# Changing a minibinder against ribosomal protein S8

The starting design was a 66-residue minibinder that set its β-sheet against 30S ribosomal protein S8 from a Saprospiraceae bacterium. All structures and effects on binding described here came from calculation, not experiment.

Target: MVKEKTKELYDKALKWIYRKKFYGVKAKIEPFEAPKTFQRKQDDSTIAPDITALRNERKSFFDIVLKKEARRRLAGKWRLMQELASRSGGKLYLFTPKGHHAFAERVVEKYGLEANIIRLF

Starting design: MILSEEDEQYETEDGDIIYFYVLRIKYDLNSKNPKYYMLLIEKVEDPKGEIKYSRLSFREIKELKQ

The binder's first strand paired with a target strand, Q9 and E11 making backbone hydrogen bonds to target K41 and Q39. Along the same binder strand, E6 and E8 formed salt bridges with target arginines, and Y10 lay against target R40, I47 and L80. The other strands covered the target helix bearing R79, E83 and R87 and reached the loop around target G112.

Each mutant was made from, and compared with, the best design so far, called the reference.

## F20L

F20L, in the second strand, was predicted to improve binding. Phenylalanine had rested on target R79, L80 and E83. Leucine kept L80 and E83, while binder I18 gained contact with target L80 and binder L40 with target E83. The smaller side chain may have let the sheet settle against the helix, although binder K62 lost its salt bridge to target E109. This mutant became the reference.

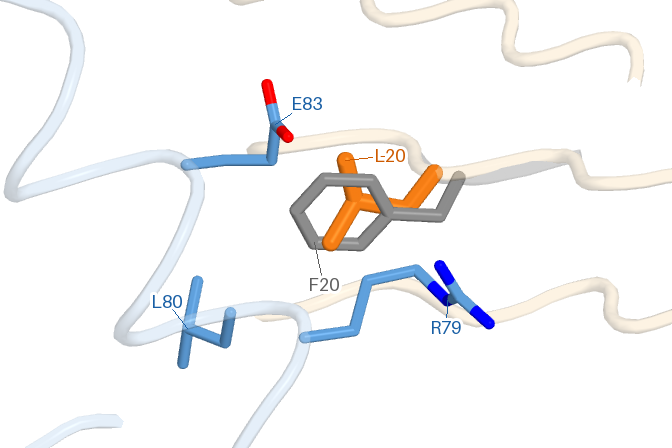
F20L beside target R79, L80 and E83, with the old side chain gray, the new one orange and target residues blue. The close-ups each come from a single predicted structure, whose polar contacts are dashed; a bond that most other predictions lack is treated as absent in the text.

## R24W

The calculation was indifferent to R24W. This second-strand arginine had only grazed target K110. Tryptophan lay against target Y111, but binder L64 lost target K110 and binder E63 approached the like-charged target E109, perhaps cancelling any gain. The change was not kept.

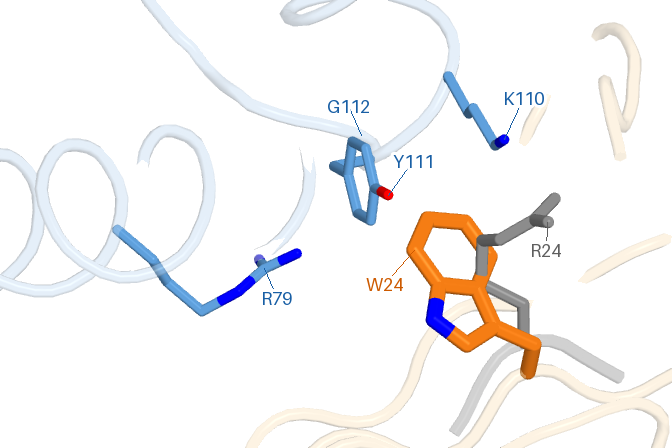
R24W with target R79, K110, Y111 and G112.

## E11M

E11M left predicted binding about the same and was set aside. Methionine preserved the backbone pairing with target Q39 and exchanged the salt bridge to target K41 for packing against Q39. Binder I17 also lost touch with K41.

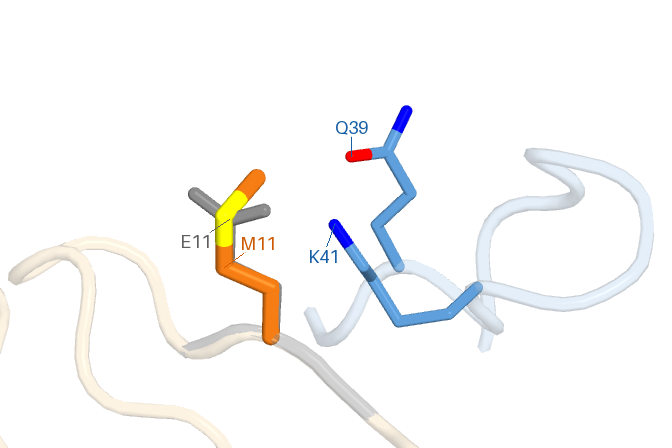
E11M with target Q39 and K41.

## E11L

E11L was likewise neither favored nor disfavored, so E11 stayed. The salt bridge and the binder I17 contact with target K41 disappeared again, now without new packing. The backbone bond to target Q39 survived, suggesting that strand pairing mattered more here than the side chain.

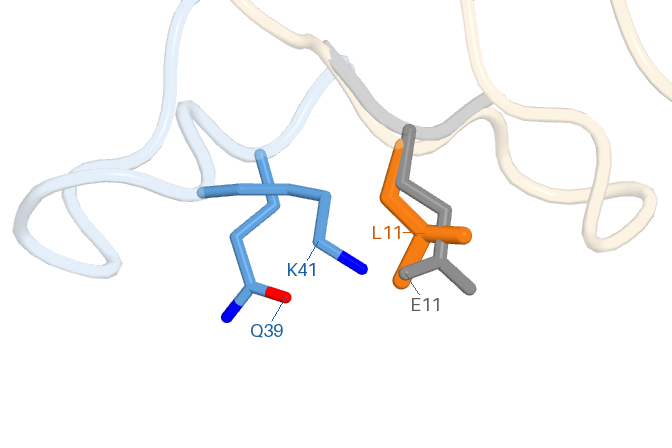
E11L with target Q39 and K41.

## E13T and M38N

The mutant combining E13T and M38N was predicted to bind worse and was dropped. In a binder loop, E13 had leaned on target K36 and hydrogen-bonded to target T37, which the shorter threonine scarcely reached. In the third strand, asparagine replaced methionine's packing on target G112 with a hydrogen bond to its backbone. Either change could have carried the cost.

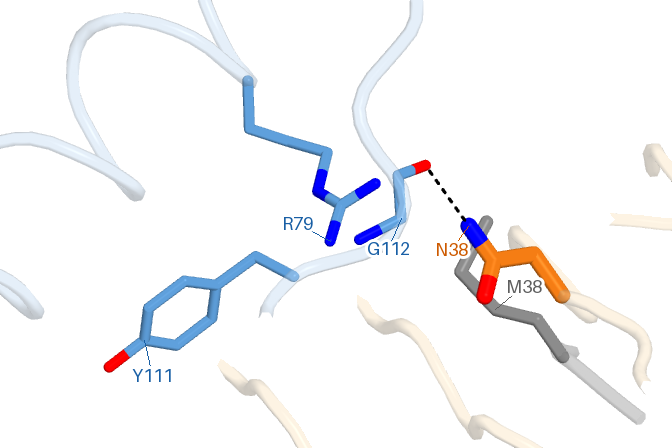
M38N with target R79, Y111 and G112.

## L40D

L40D was disfavored by the calculation. The third-strand leucine had packed against target E83, and aspartate put a negative charge beside that glutamate. Repulsion and lost packing were the likely causes, and binder R59 also lost its hydrogen bond to target G112. Leucine was retained.

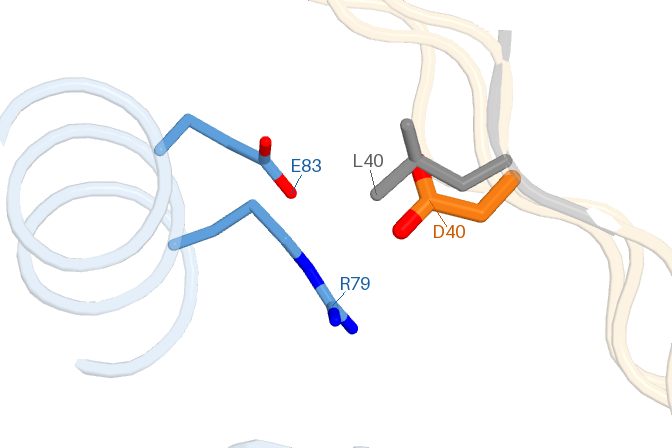
L40D with target R79 and E83.

## Q9F and M38S

Together, Q9F and M38S were predicted to impair binding, and neither was kept. Phenylalanine maintained the backbone bonds to target K41 and Q42 and added packing on Q42, whereas serine gave up methionine's contact with target G112. Binder I17, Y53 and L64 lost contacts too, while Y10 and R24 gained some. Both mutants lacking M38 had thus fared worse, though neither isolated its role.

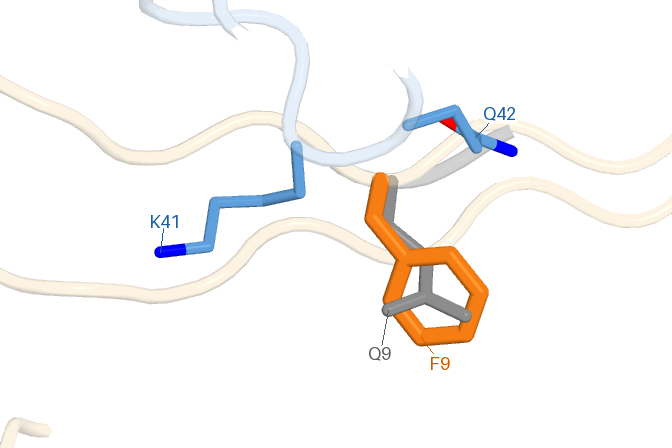
Q9F with target K41 and Q42.

## T12S and L40F

The calculation disfavored T12S with L40F, leaving the reference in place. Serine still touched target F38, and phenylalanine spanned target R79 and E83. Despite gains elsewhere, including a salt bridge from binder D14 to target K36, binder L20 lost target E83 and binder Y53 lost target R87. The larger ring may have disturbed the fit against the helix, but serine could have contributed.

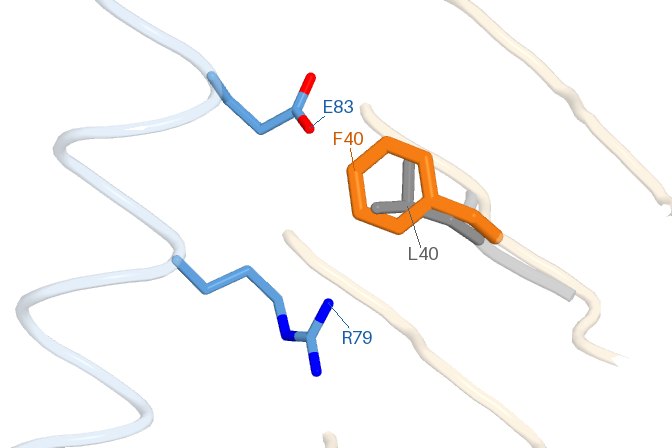
L40F with target R79 and E83.

## E6K and V44A

With E6K and V44A, the design was predicted to bind worse and was discarded. E6 had touched target R72 and formed a salt bridge with target R79; lysine lost the bridge and brought positive charge near R72. Binder position 44, in the third strand, only brushed target R87 with either side chain, making charge reversal the likelier cause.

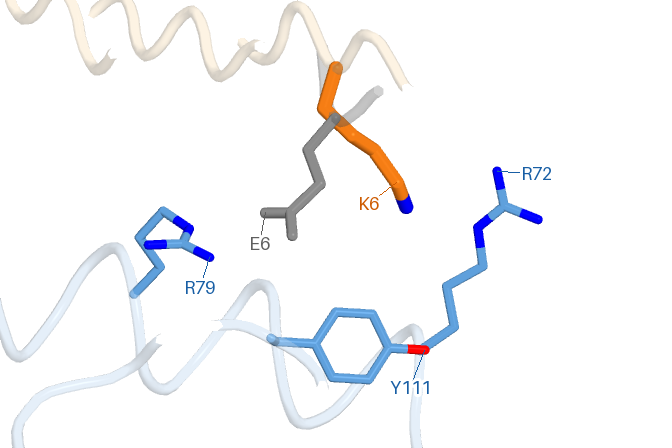
E6K with target R72, R79 and Y111.

## E8K and R24A

E8K with R24A was strongly disfavored and went no further. E8 had formed salt bridges with target R40 and R72, but lysine found no lasting partner, and a new bridge from binder D7 to target R40 apparently could not compensate. Since binder R24 had made only marginal contact, the lost acid probably accounted for most of the penalty.

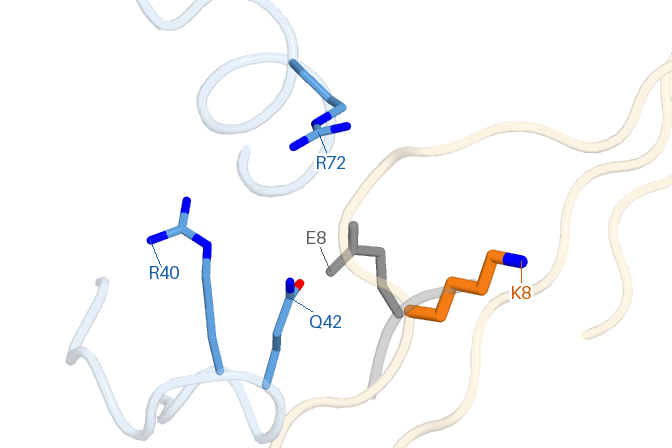
E8K with target R40, Q42 and R72.

## E8D and K65P

E8D with K65P was favored by the calculation. Aspartate held the same salt bridges to target R40 and R72 on a shorter side chain. Proline, replacing a loop lysine without stable contacts, lightly touched target K110. Either might have reduced flexibility, but the contacts did not explain the gain. Both changes joined F20L in the reference.

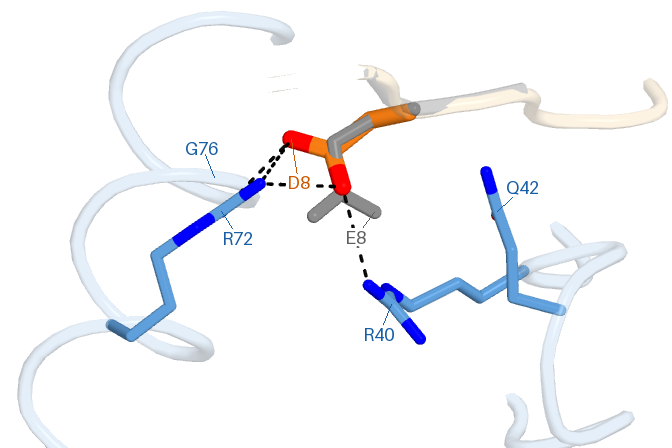
E8D with target R40, Q42, R72 and G76.

## E63S

E63S made no appreciable difference to predicted binding and was not adopted. Neither side chain at this loop position engaged the target consistently.

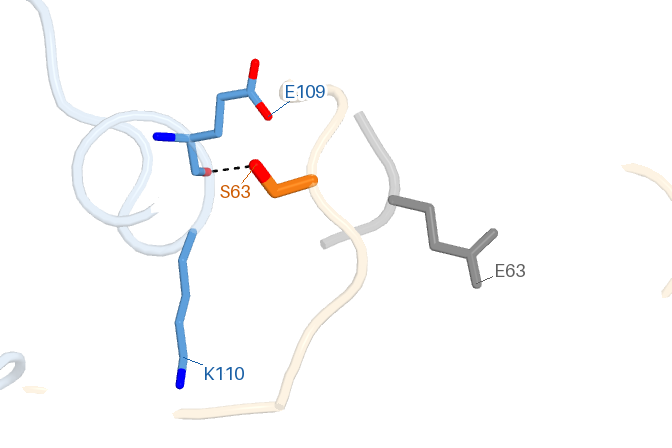
E63S with target E109 and K110.

## T12D

The T12D mutant was predicted to bind about as well as the reference, which stood. Aspartate kept the first-strand contact with target F38, and both it and binder D14 formed salt bridges to target K36. Such ion pairs can gain little over interactions with water, which may explain the result.

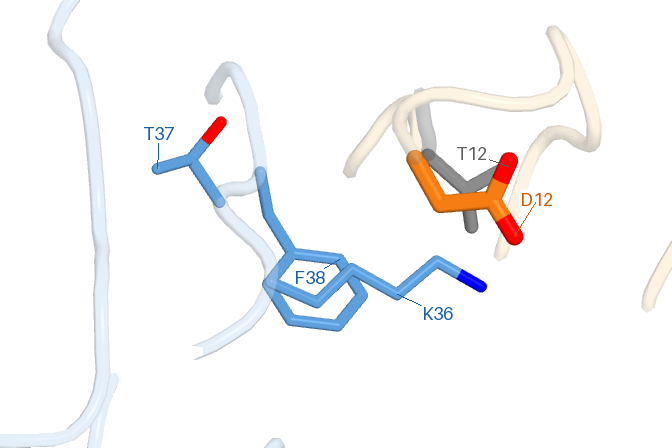
T12D with target K36, T37 and F38.

## D8L

D8L was predicted to impair binding severely and was rejected. Leucine rested on target R79 but could not replace the salt bridges to target R40 and R72, and binder E6, Q9 and L40 also lost contacts. Made alone, this change supported the inference that binder position 8 needed an acid.

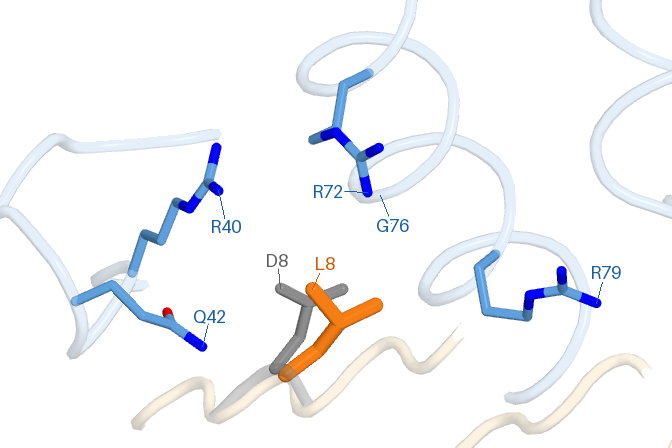
D8L with target R40, Q42, R72, G76 and R79.

## Q9I and Y10K

The mutant carrying Q9I and Y10K was predicted to bind far worse and was not kept. Q9 had paired with the target strand, and Y10 had nestled against target R40, I47 and L80. The mutant could not be placed reliably, so its contacts were unknown. Lysine would plausibly suit that partly nonpolar, positively charged site poorly, though Q9I might share the blame.

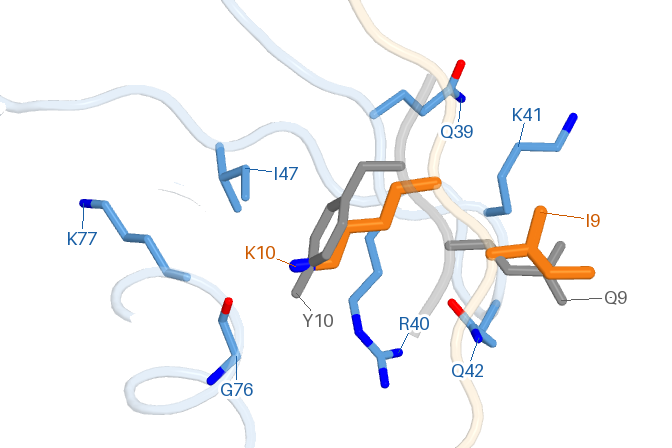
Y10K and Q9I laid onto the earlier design's pose, near target R40, K41, Q42 and I47.

## Y10F and E63S

Y10F with E63S was about neutral in the calculation, and the reference remained. Phenylalanine preserved the packing on target R40, I47 and L80 but lacked the hydroxyl that had bonded to the backbone of target G76. Binder position 63 again made no lasting contact.

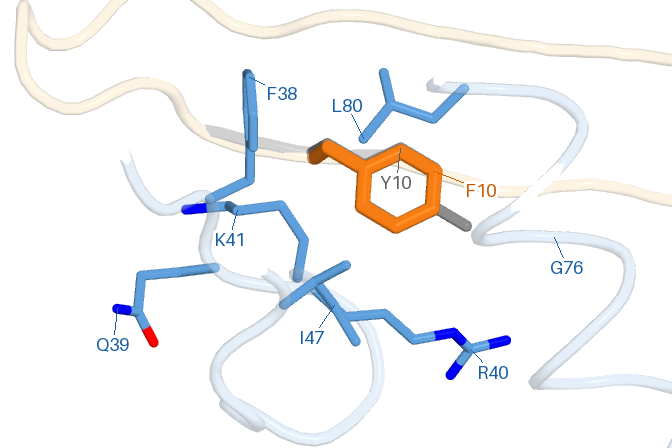
Y10F in the double mutant, near target R40, I47, G76 and L80.

## Y10F

Alone, Y10F also left predicted binding essentially unchanged and was not carried forward. As in the double mutant, the ring kept its packing, the bond to target G76 vanished, and binder L40 lost target R79. The hydroxyl therefore appeared dispensable.

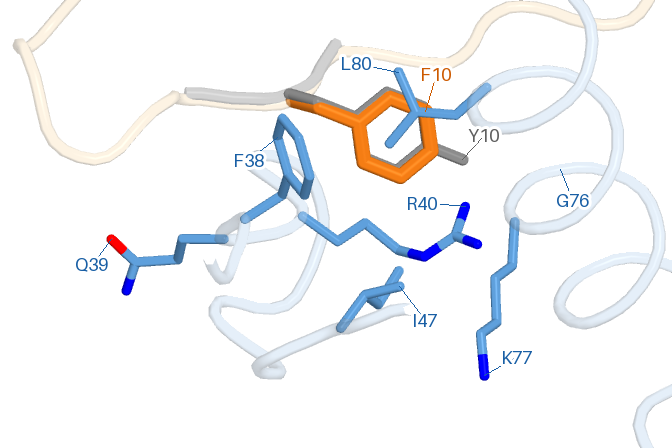
Y10F alone, near target R40, I47, G76 and L80.

## Y10R and I17L

The calculation strongly disfavored Y10R with I17L, and both were dropped. The binder adopted a different pose, in which R10 had left the tyrosine's site for target Y18. L17 had no stable contact, whereas the second-strand isoleucine had touched target K41. As with Y10K, replacing the ring with a positive side chain was the probable cause, though it was not isolated.

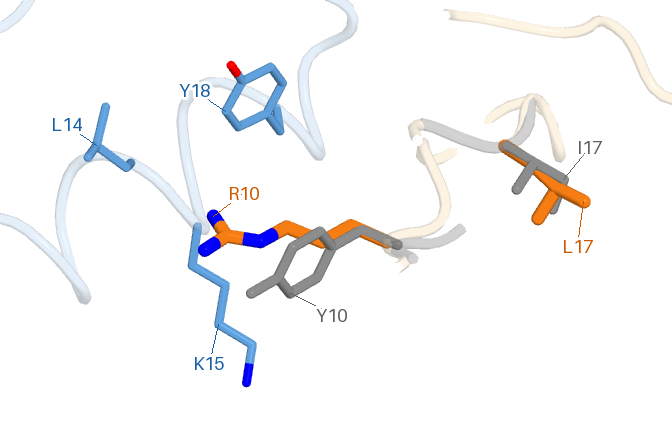
Y10R and I17L with target L14, K15 and Y18, the old binder laid onto the new pose.

## The final design

The best design carried F20L, E8D and K65P. It was predicted to bind far better than the starting design, and its interface was modelled with confidence.

Final design: MILSEEDDQYETEDGDIIYLYVLRIKYDLNSKNPKYYMLLIEKVEDPKGEIKYSRLSFREIKELPQ

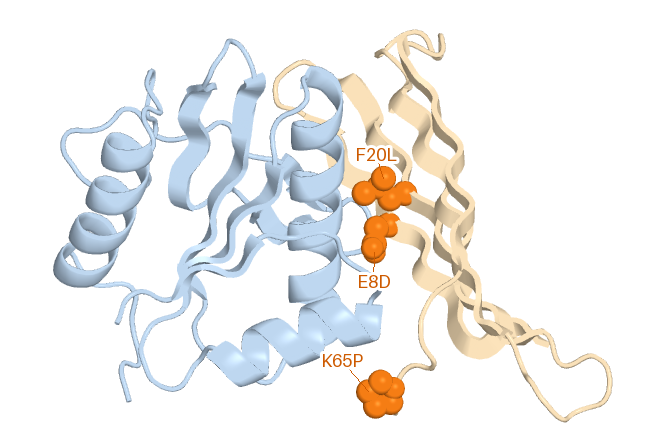
The final complex, with the target pale blue, the binder pale orange and the side chains changed from the start as orange spheres.

## What the target wanted

The predictions favored a binder whose first strand paired with target Q39 and K41 and presented an acid at position 8 to target R40 and R72, together with an aromatic ring at position 10 for target R40, I47 and L80. Tyrosine and phenylalanine served about equally. Against the target helix, leucine was preferred to phenylalanine at binder position 20 and to aspartate at position 40. Paired changes suggested, less firmly, keeping binder E6, E13 and M38.

The predictions argued against lysine or leucine at binder position 8, an acid at position 40 beside target E83, and probably positive charge at positions 6 and 10. Extra contacts from binder positions 11, 12 and 24 brought no predicted benefit.